# Nanobody interface with a cyanobacterial (2Fe-2S)-binding protein

The target is a (2Fe-2S)-binding protein from Cyanophyceae, or possibly one domain of it. The site covers a helical stretch, neighbouring loops and the C-terminal tail.

Target sequence: MTTIKFLKEDREVVVADGANLRLKAIENRIDIYTFVGKMTNCGGYGQCGTCLVEVVEGMEHLSPLTDTEKNKLKKKPPTYRLACQALVNGDVTIKTKPSTK

Starting nanobody (VHH): QVQLQESGGGLVQAGGSLRLSCAGSGRSLSDYNMAWFRQAPGKEREFVSSIIGDFDFTVYRDSVKGRFTIARDNAANAVYLQMNSLKPEDTAVYYCAADDEEYDQAYWGQGTQVTVSS

Predicted starting complex, target first:
Amino acid sequence: MTTIKFLKEDREVVVADGANLRLKAIENRIDIYTFVGKMTNCGGYGQCGTCLVEVVEGMEHLSPLTDTEKNKLKKKPPTYRLACQALVNGDVTIKTKPSTK
Amino acid sequence: QVQLQESGGGLVQAGGSLRLSCAGSGRSLSDYNMAWFRQAPGKEREFVSSIIGDFDFTVYRDSVKGRFTIARDNAANAVYLQMNSLKPEDTAVYYCAADDEEYDQAYWGQGTQVTVSS
Repeated sequence: MTTIKFLKEDREVVVADGANLRLKAIENRIDIYTFVGKMTNCGGYGQCGTCLVEVVEGMEHLSPLTDTEKNKLKKKPPTYRLACQALVNGDVTIKTKPSTK
Repeated sequence: QVQLQESGGGLVQAGGSLRLSCAGSGRSLSDYNMAWFRQAPGKEREFVSSIIGDFDFTVYRDSVKGRFTIARDNAANAVYLQMNSLKPEDTAVYYCAADDEEYDQAYWGQGTQVTVSS
């Protein structure tokens, strides 16, 4: 069993290994999208970049960066992931809606 | 707080082009996820296009894909919507929007009217 800690929300969510970070956030009513992000309606396929999170701890427990993430996150700190592209295989601490600046 | 002002709307014949501008003041628009919405009379406001974050990821409503282009110009503190191959169905008031600081609402501009005659 694996624990996702959502730092801002002070919530912990227990998931099975291989769980999709975006889907588990949504299932547990963790608001990962900005207003514009919600209205963009990209469906979680990584195209819109609006599921951006910061990995505070446990990056090594997430699946490797996808090609989509490599392209979309070129200018972001290495601690940033797209939640829709990240599979969780160990304990991780996540900061939602990180500063884009 | 950021303030947004749209311009560039007008009357154009079908097949024509317009470029809408959204000028920002008070804050740099480079800090914001930005979007264009539109609202035709008697209809709900609908998403048109967005440009997300400083990596400028763009998304388009299917009905405008290939005809409209969103772009950010940080030096001018503006976002643009280039609208080509306009159709009467594109007739609406176009609104510029930016995420607020808490990301649960948006700042909105006043809107600019686009009218496409057949």

All structures and changes in binding here come from computer modelling, not from measurement. Numbering is sequential along each chain and follows no antibody scheme.

Initially, the binder's framework and CDR3 cover target residues T34 to T40, with help from CDR1, while CDR2 meets the target's Q47 to T50 loop. Each candidate is made from, and compared with, the baseline: the best design so far. Edited positions always belong to the binder.

## CDR2 and the target's Q47 to T50 loop

The first candidate combines S to P at position 50 with F to T at position 55. The serine hydrogen-bonds to target T40, and the phenylalanine rests on target G49. Computed binding goes up, making this the baseline. P50 packs against target T40, T55 only grazes target C48 and K72, and binder D31 loses its salt bridge to target K101. These contacts do not explain the gain.

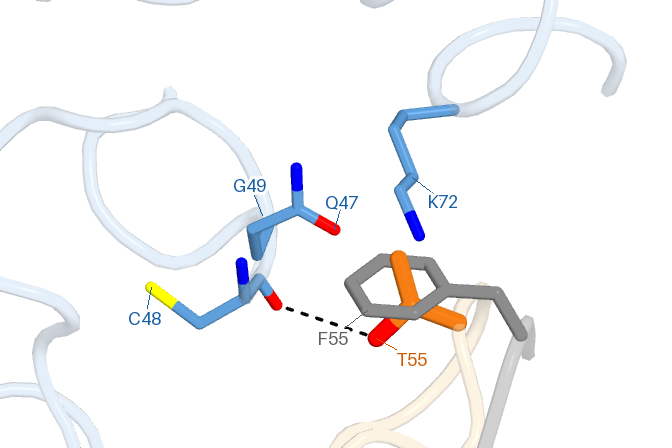
F to T at position 55 near target Q47, C48, G49 and K72, with the old side chain gray, the new one orange and target residues blue. Dashes in these pictures mark polar contacts in a single prediction; only those that persist from model to model count as bonds in the text.

Next come P to S at position 50, T to F at position 55 and Q to K at position 105 in CDR3. The proline sits on target T40, the threonine skims target C48 and K72, and the glutamine brushes target F35. The candidate underperforms in silico. It has no reliable pose, so the cause is unclear.

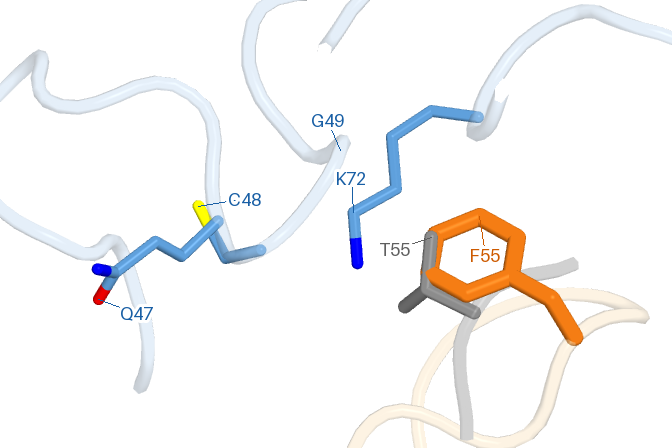
T to F at position 55 near target Q47, C48, G49 and K72.

I to T at position 52 replaces a side chain lying against target T40 and T50. The result is expected to be a weaker binder. The pose moves: T52 hydrogen-bonds to target K72 and the C48 backbone, while binder N33 and A35 leave target V36. The new bonds apparently cannot make up for the lost packing.

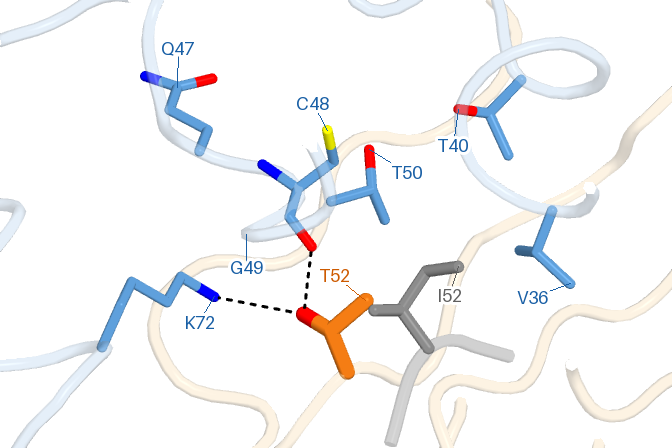
I to T at position 52 among target T40, C48, T50 and K72.

Another candidate carries G to R at position 53, D to Y at position 54 and T to F at position 55. The glycine has no lasting contact, the aspartate forms a salt bridge with target K76, and the threonine lightly touches target C48 and K72. Computed binding rises sharply, and all three edits enter the baseline. R53 hydrogen-bonds to the target's P98 backbone, Y54 lies on target L52 and K76, and F55 nestles among target C48, G49, K72, L73 and L82. Burying aromatic rings against leucines and lysine stems probably helps, though the edits are not separated here.

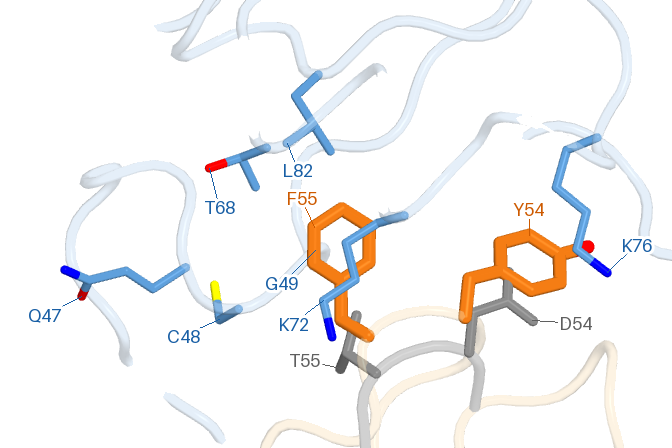
T to F at position 55 and D to Y at position 54 near target G49, K72, K76 and L82.

## CDR2 and its neighbouring loops

I to T at position 52 returns on this baseline, where isoleucine contacts target T40, G49 and T50. It underperforms badly in silico. Threonine again bonds to the target's C48 backbone but gives up the isoleucine's packing, suggesting a need for nonpolar bulk.

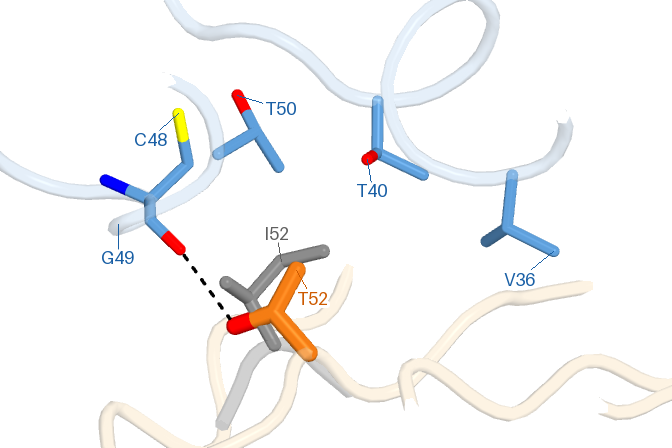
I to T at position 52 beside target T40, C48, G49 and T50.

Y to A at position 32 in CDR1 comes with I to V at position 52. The tyrosine has no consistent target partner; the isoleucine covers target T40, G49 and T50. Computed binding falls steeply, and no dependable pose emerges. Valine may be too short, or the tyrosine may support its own loop.

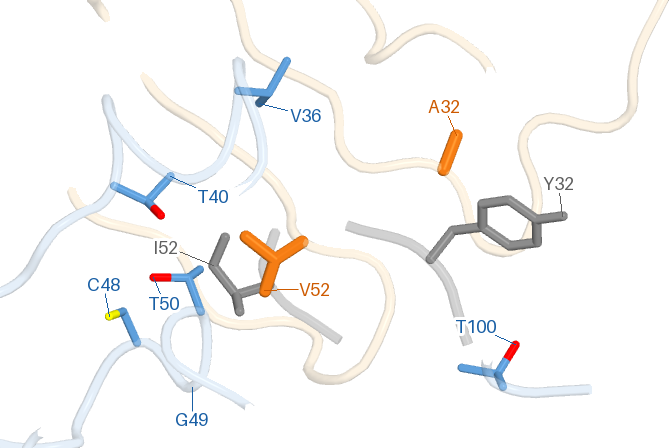
I to V at position 52 and Y to A at position 32, with target T40, G49, T50 and T100.

The following candidate has R to S at position 53, Y to R at position 54 and F to N at position 57. The old residues respectively contact the target's P98 backbone, its L52 and K76, and its T40, C42 and C48. A much weaker binder is expected, with no settled placement. Losing both rings plausibly hurts, and R54 might repel target K76.

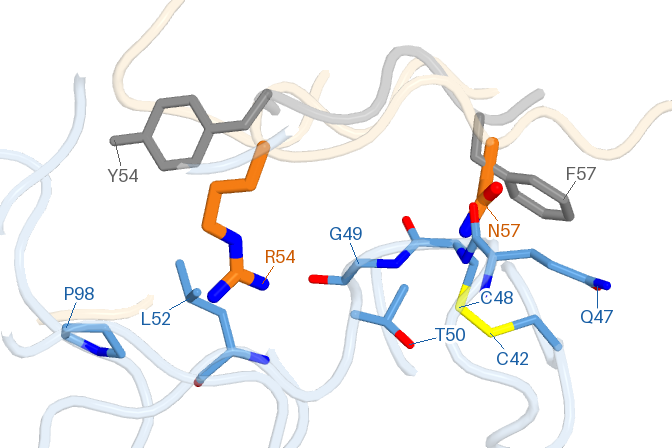
Y to R at position 54 and F to N at position 57 on the earlier pose, near target C42, C48 and L52.

N to D at position 33, I to V at position 52 and E to Y at position 101 span all three CDRs. The asparagine bonds to target T34 and touches V36, the isoleucine sits on target T40, G49 and T50, and the glutamate grazes target S99 and T100. This candidate heavily underperforms in silico. Its pose is uncertain, and the edits' contributions cannot be separated.

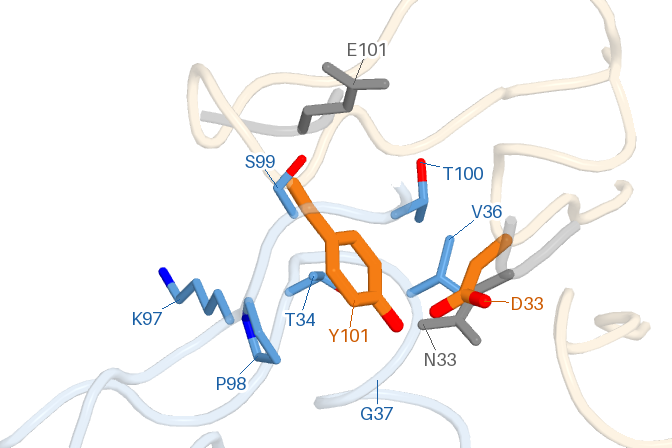
E to Y at position 101 and N to D at position 33 near target T34, V36, S99 and T100.

F to T at position 55 is paired with F to E at position 57. The first ring contacts target C48, G49, K72, L73 and L82, and the second target T40, C42 and C48. Computed binding drops far below the baseline, without a trustworthy pose. T55 was tolerated earlier, so the new charge or the remodelled loop may make the difference.

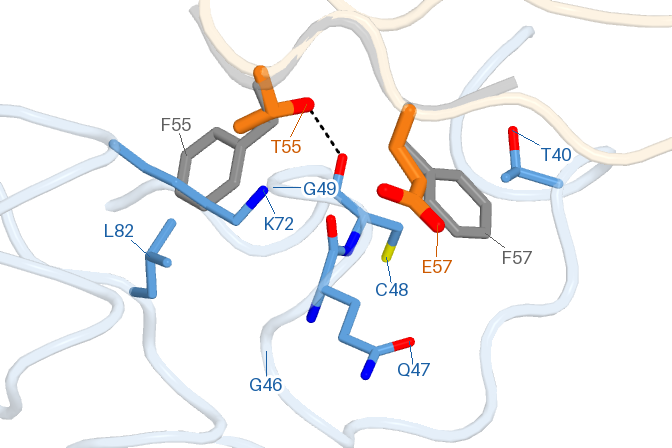
F to T at position 55 and F to E at position 57 around target T40, C48, K72 and L82.

## The tip of CDR2

F to D at position 55, on its own, replaces the ring lying between the target's C48 loop and its K72, L73 and L82. The candidate is expected to bind much more weakly. D55 forms a salt bridge with target K72 but loses the other contacts, and binder I52 leaves target G49. An exposed charge pair seems a poor substitute for buried nonpolar surface.

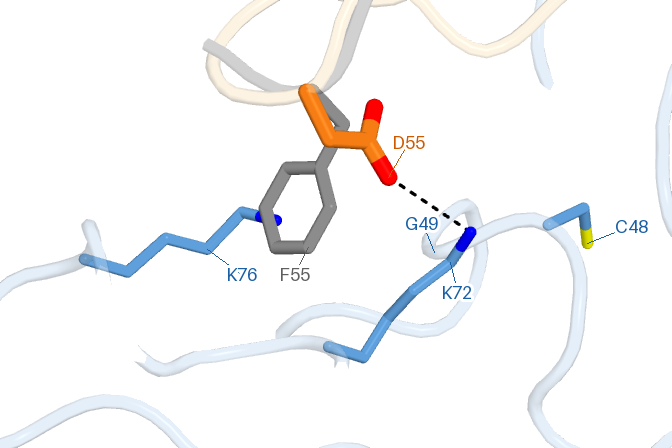
F to D at position 55 near target C48, G49 and K72.

R to K at position 53 and Y to N at position 54 alter the residues contacting, respectively, the target's P98 backbone and its L52 and K76. Computed binding goes down sharply. K53 merely brushes target T100, and N54 hydrogen-bonds to target K76 but misses L52. Keeping the positive charge appears insufficient, though either edit could be responsible.

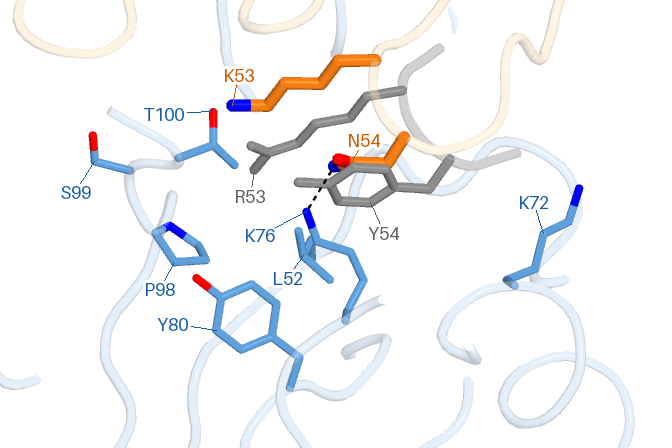
Y to N at position 54 and R to K at position 53 near target L52, K76, P98 and T100.

R to P at position 53 changes only the residue bonded to the target's P98 backbone. It underperforms in silico by a wide margin. Proline finds no stable partner, binder Y54 leaves target L52, and binder N33 loses its bond to target T34. Both the missing arginine and proline's constrained backbone may contribute.

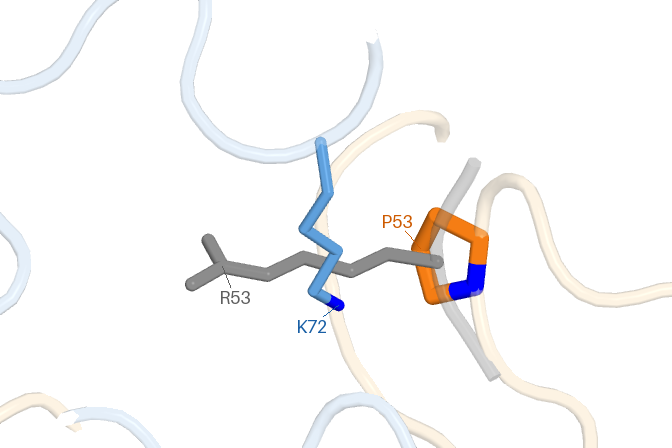
R to P at position 53, shown with target K72.

I to S at position 52 accompanies D to G at position 56 and Q to K at position 105. The isoleucine packs against target T40, G49 and T50, the aspartate has no regular contact, and the glutamine skims target F35. A far weaker binder is expected, and its placement is unresolved. This fits the other losses on shrinking position 52, without isolating that edit.

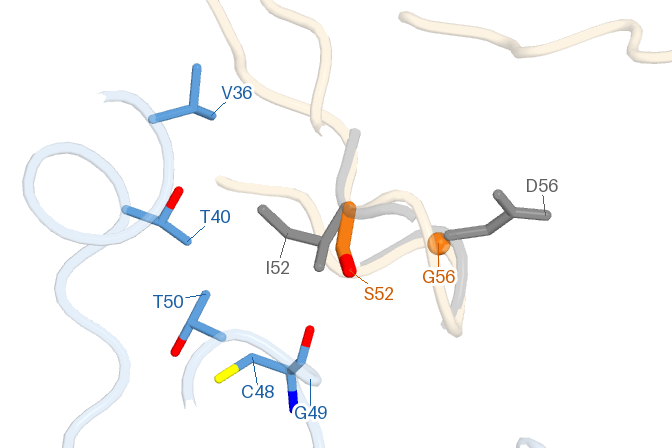
I to S at position 52 and D to G at position 56 on the earlier pose, near target T40, G49 and T50.

## CDR3, CDR2 and the target's tail

E to Y at position 101 now appears alone, replacing the glutamate that lightly touches target S99 and T100. It outperforms in silico and joins the baseline. Y101 packs against target T34 and S99, and its backbone hydrogen-bonds to target K8. The ring probably fills space that glutamate left open. The earlier loss involving this edit therefore likely came from the accompanying edits at positions 33 and 52.

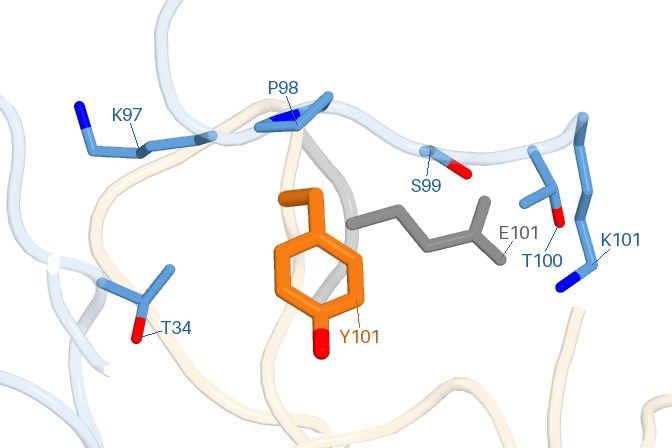
E to Y at position 101 beside target T34, S99 and T100.

A further candidate combines R to Y at position 53, F to E at position 55 and V to T at position 59. The arginine bonds to the target's P98 backbone, the phenylalanine fills the patch around target L73 and L82, and the valine grazes target T40. Computed binding plunges. Y53 lies on target K76, E55 touches only target K72, and T59 makes no steady contact. Binder Y54 trades target L52 for G49 and K72. As with aspartate, an acid at position 55 seems unable to replace the ring.

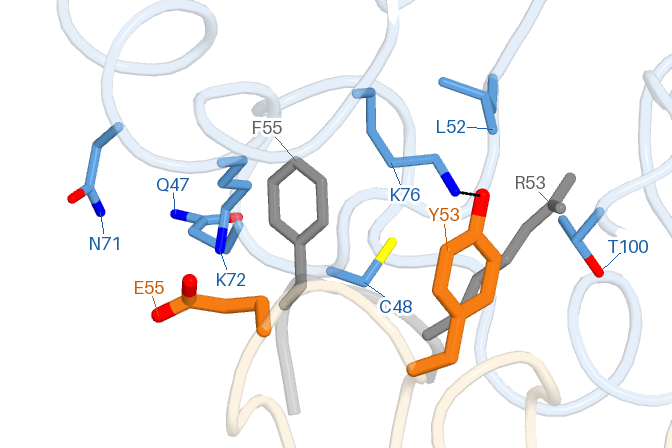
F to E at position 55 and R to Y at position 53 near target C48, L52, K72 and K76.

R to G at position 53 and Q to E at position 105 replace the arginine bonded to the target's P98 backbone and the glutamine brushing target F35. The pair greatly underperforms in silico and yields no credible pose. Losing the arginine is a plausible cause, but the added acid may also matter.

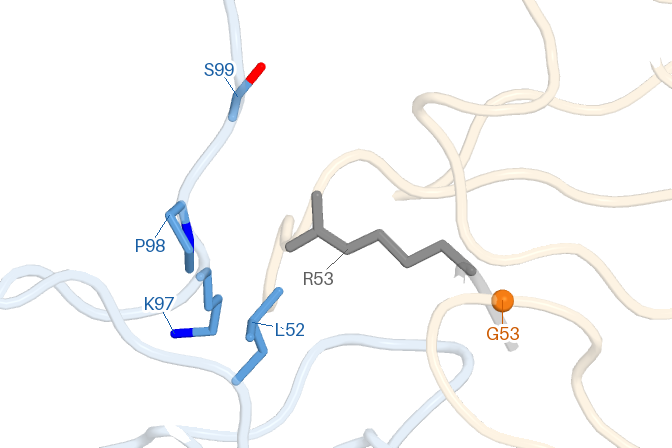
R to G at position 53 on the earlier pose, near target L52, K97, P98 and S99.

Y to Q at position 101 comes with D to E at position 104. The tyrosine contacts target K8, T34 and S99; the aspartate forms a salt bridge with target K38 and sits near the like-charged target D31. This is expected to be a much weaker binder. Q101 keeps only target S99, while E104 retains both charge interactions and adds target K97. The lost ring is the likelier cause, although it is not isolated.

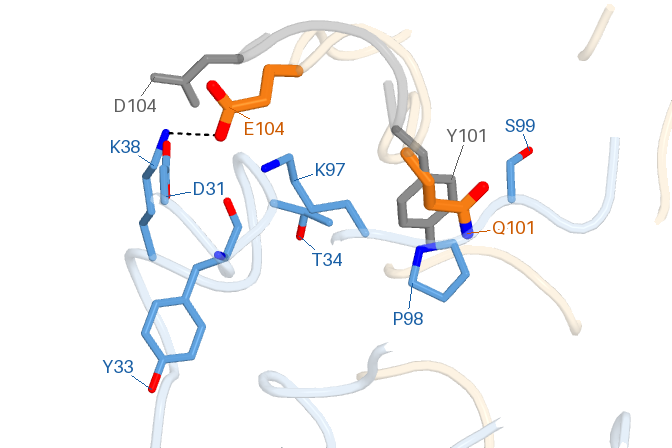
Y to Q at position 101 and D to E at position 104 near target D31, T34, K38 and S99.

## The whole interface

The best design is the baseline established by E to Y at position 101 alone. It differs from the start by P50, R53, Y54 and Y101, with F55 restored. Its modelled interface is confident, and its computed binding is far above the start's.

Final sequence: QVQLQESGGGLVQAGGSLRLSCAGSGRSLSDYNMAWFRQAPGKEREFVSPIIRYFDFTVYRDSVKGRFTIARDNAANAVYLQMNSLKPEDTAVYYCAADDYEYDQAYWGQGTQVTVSS

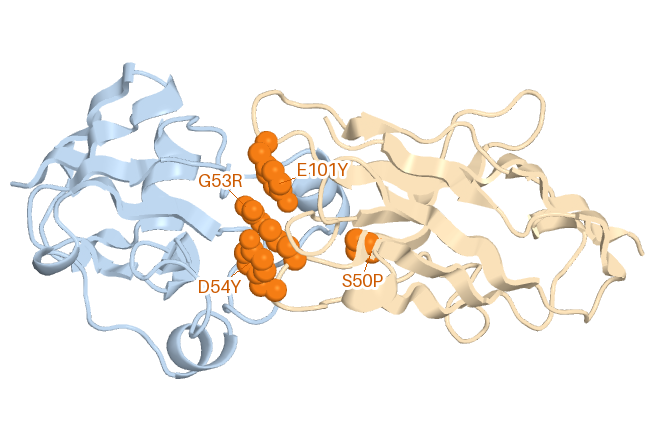
The final complex, with the target pale blue, the binder pale orange and side chains that differ from the start as orange spheres.

The predictions favor a bulky, largely nonpolar CDR2: I52 against target T40, G49 and T50, Y54 on target L52 and K76, F55 reaching target L73 and L82, and F57 on target T40 and C48. They also favor R53 for its hydrogen bond to the target's P98 backbone, and Y101 against target T34 and S99. Support is most direct at binder positions 52, 53, 55 and 101, which were each edited alone.

Binder N33 and D99 supply hydrogen bonds around target T34 to V36, and framework F37, F47 and W108 cover target F35 and M39; none of these was tested individually. The predictions disfavor shrinking binder position 52, replacing R53, or trading the interface rings for small polar or acidic side chains, even when that adds a hydrogen bond or salt bridge.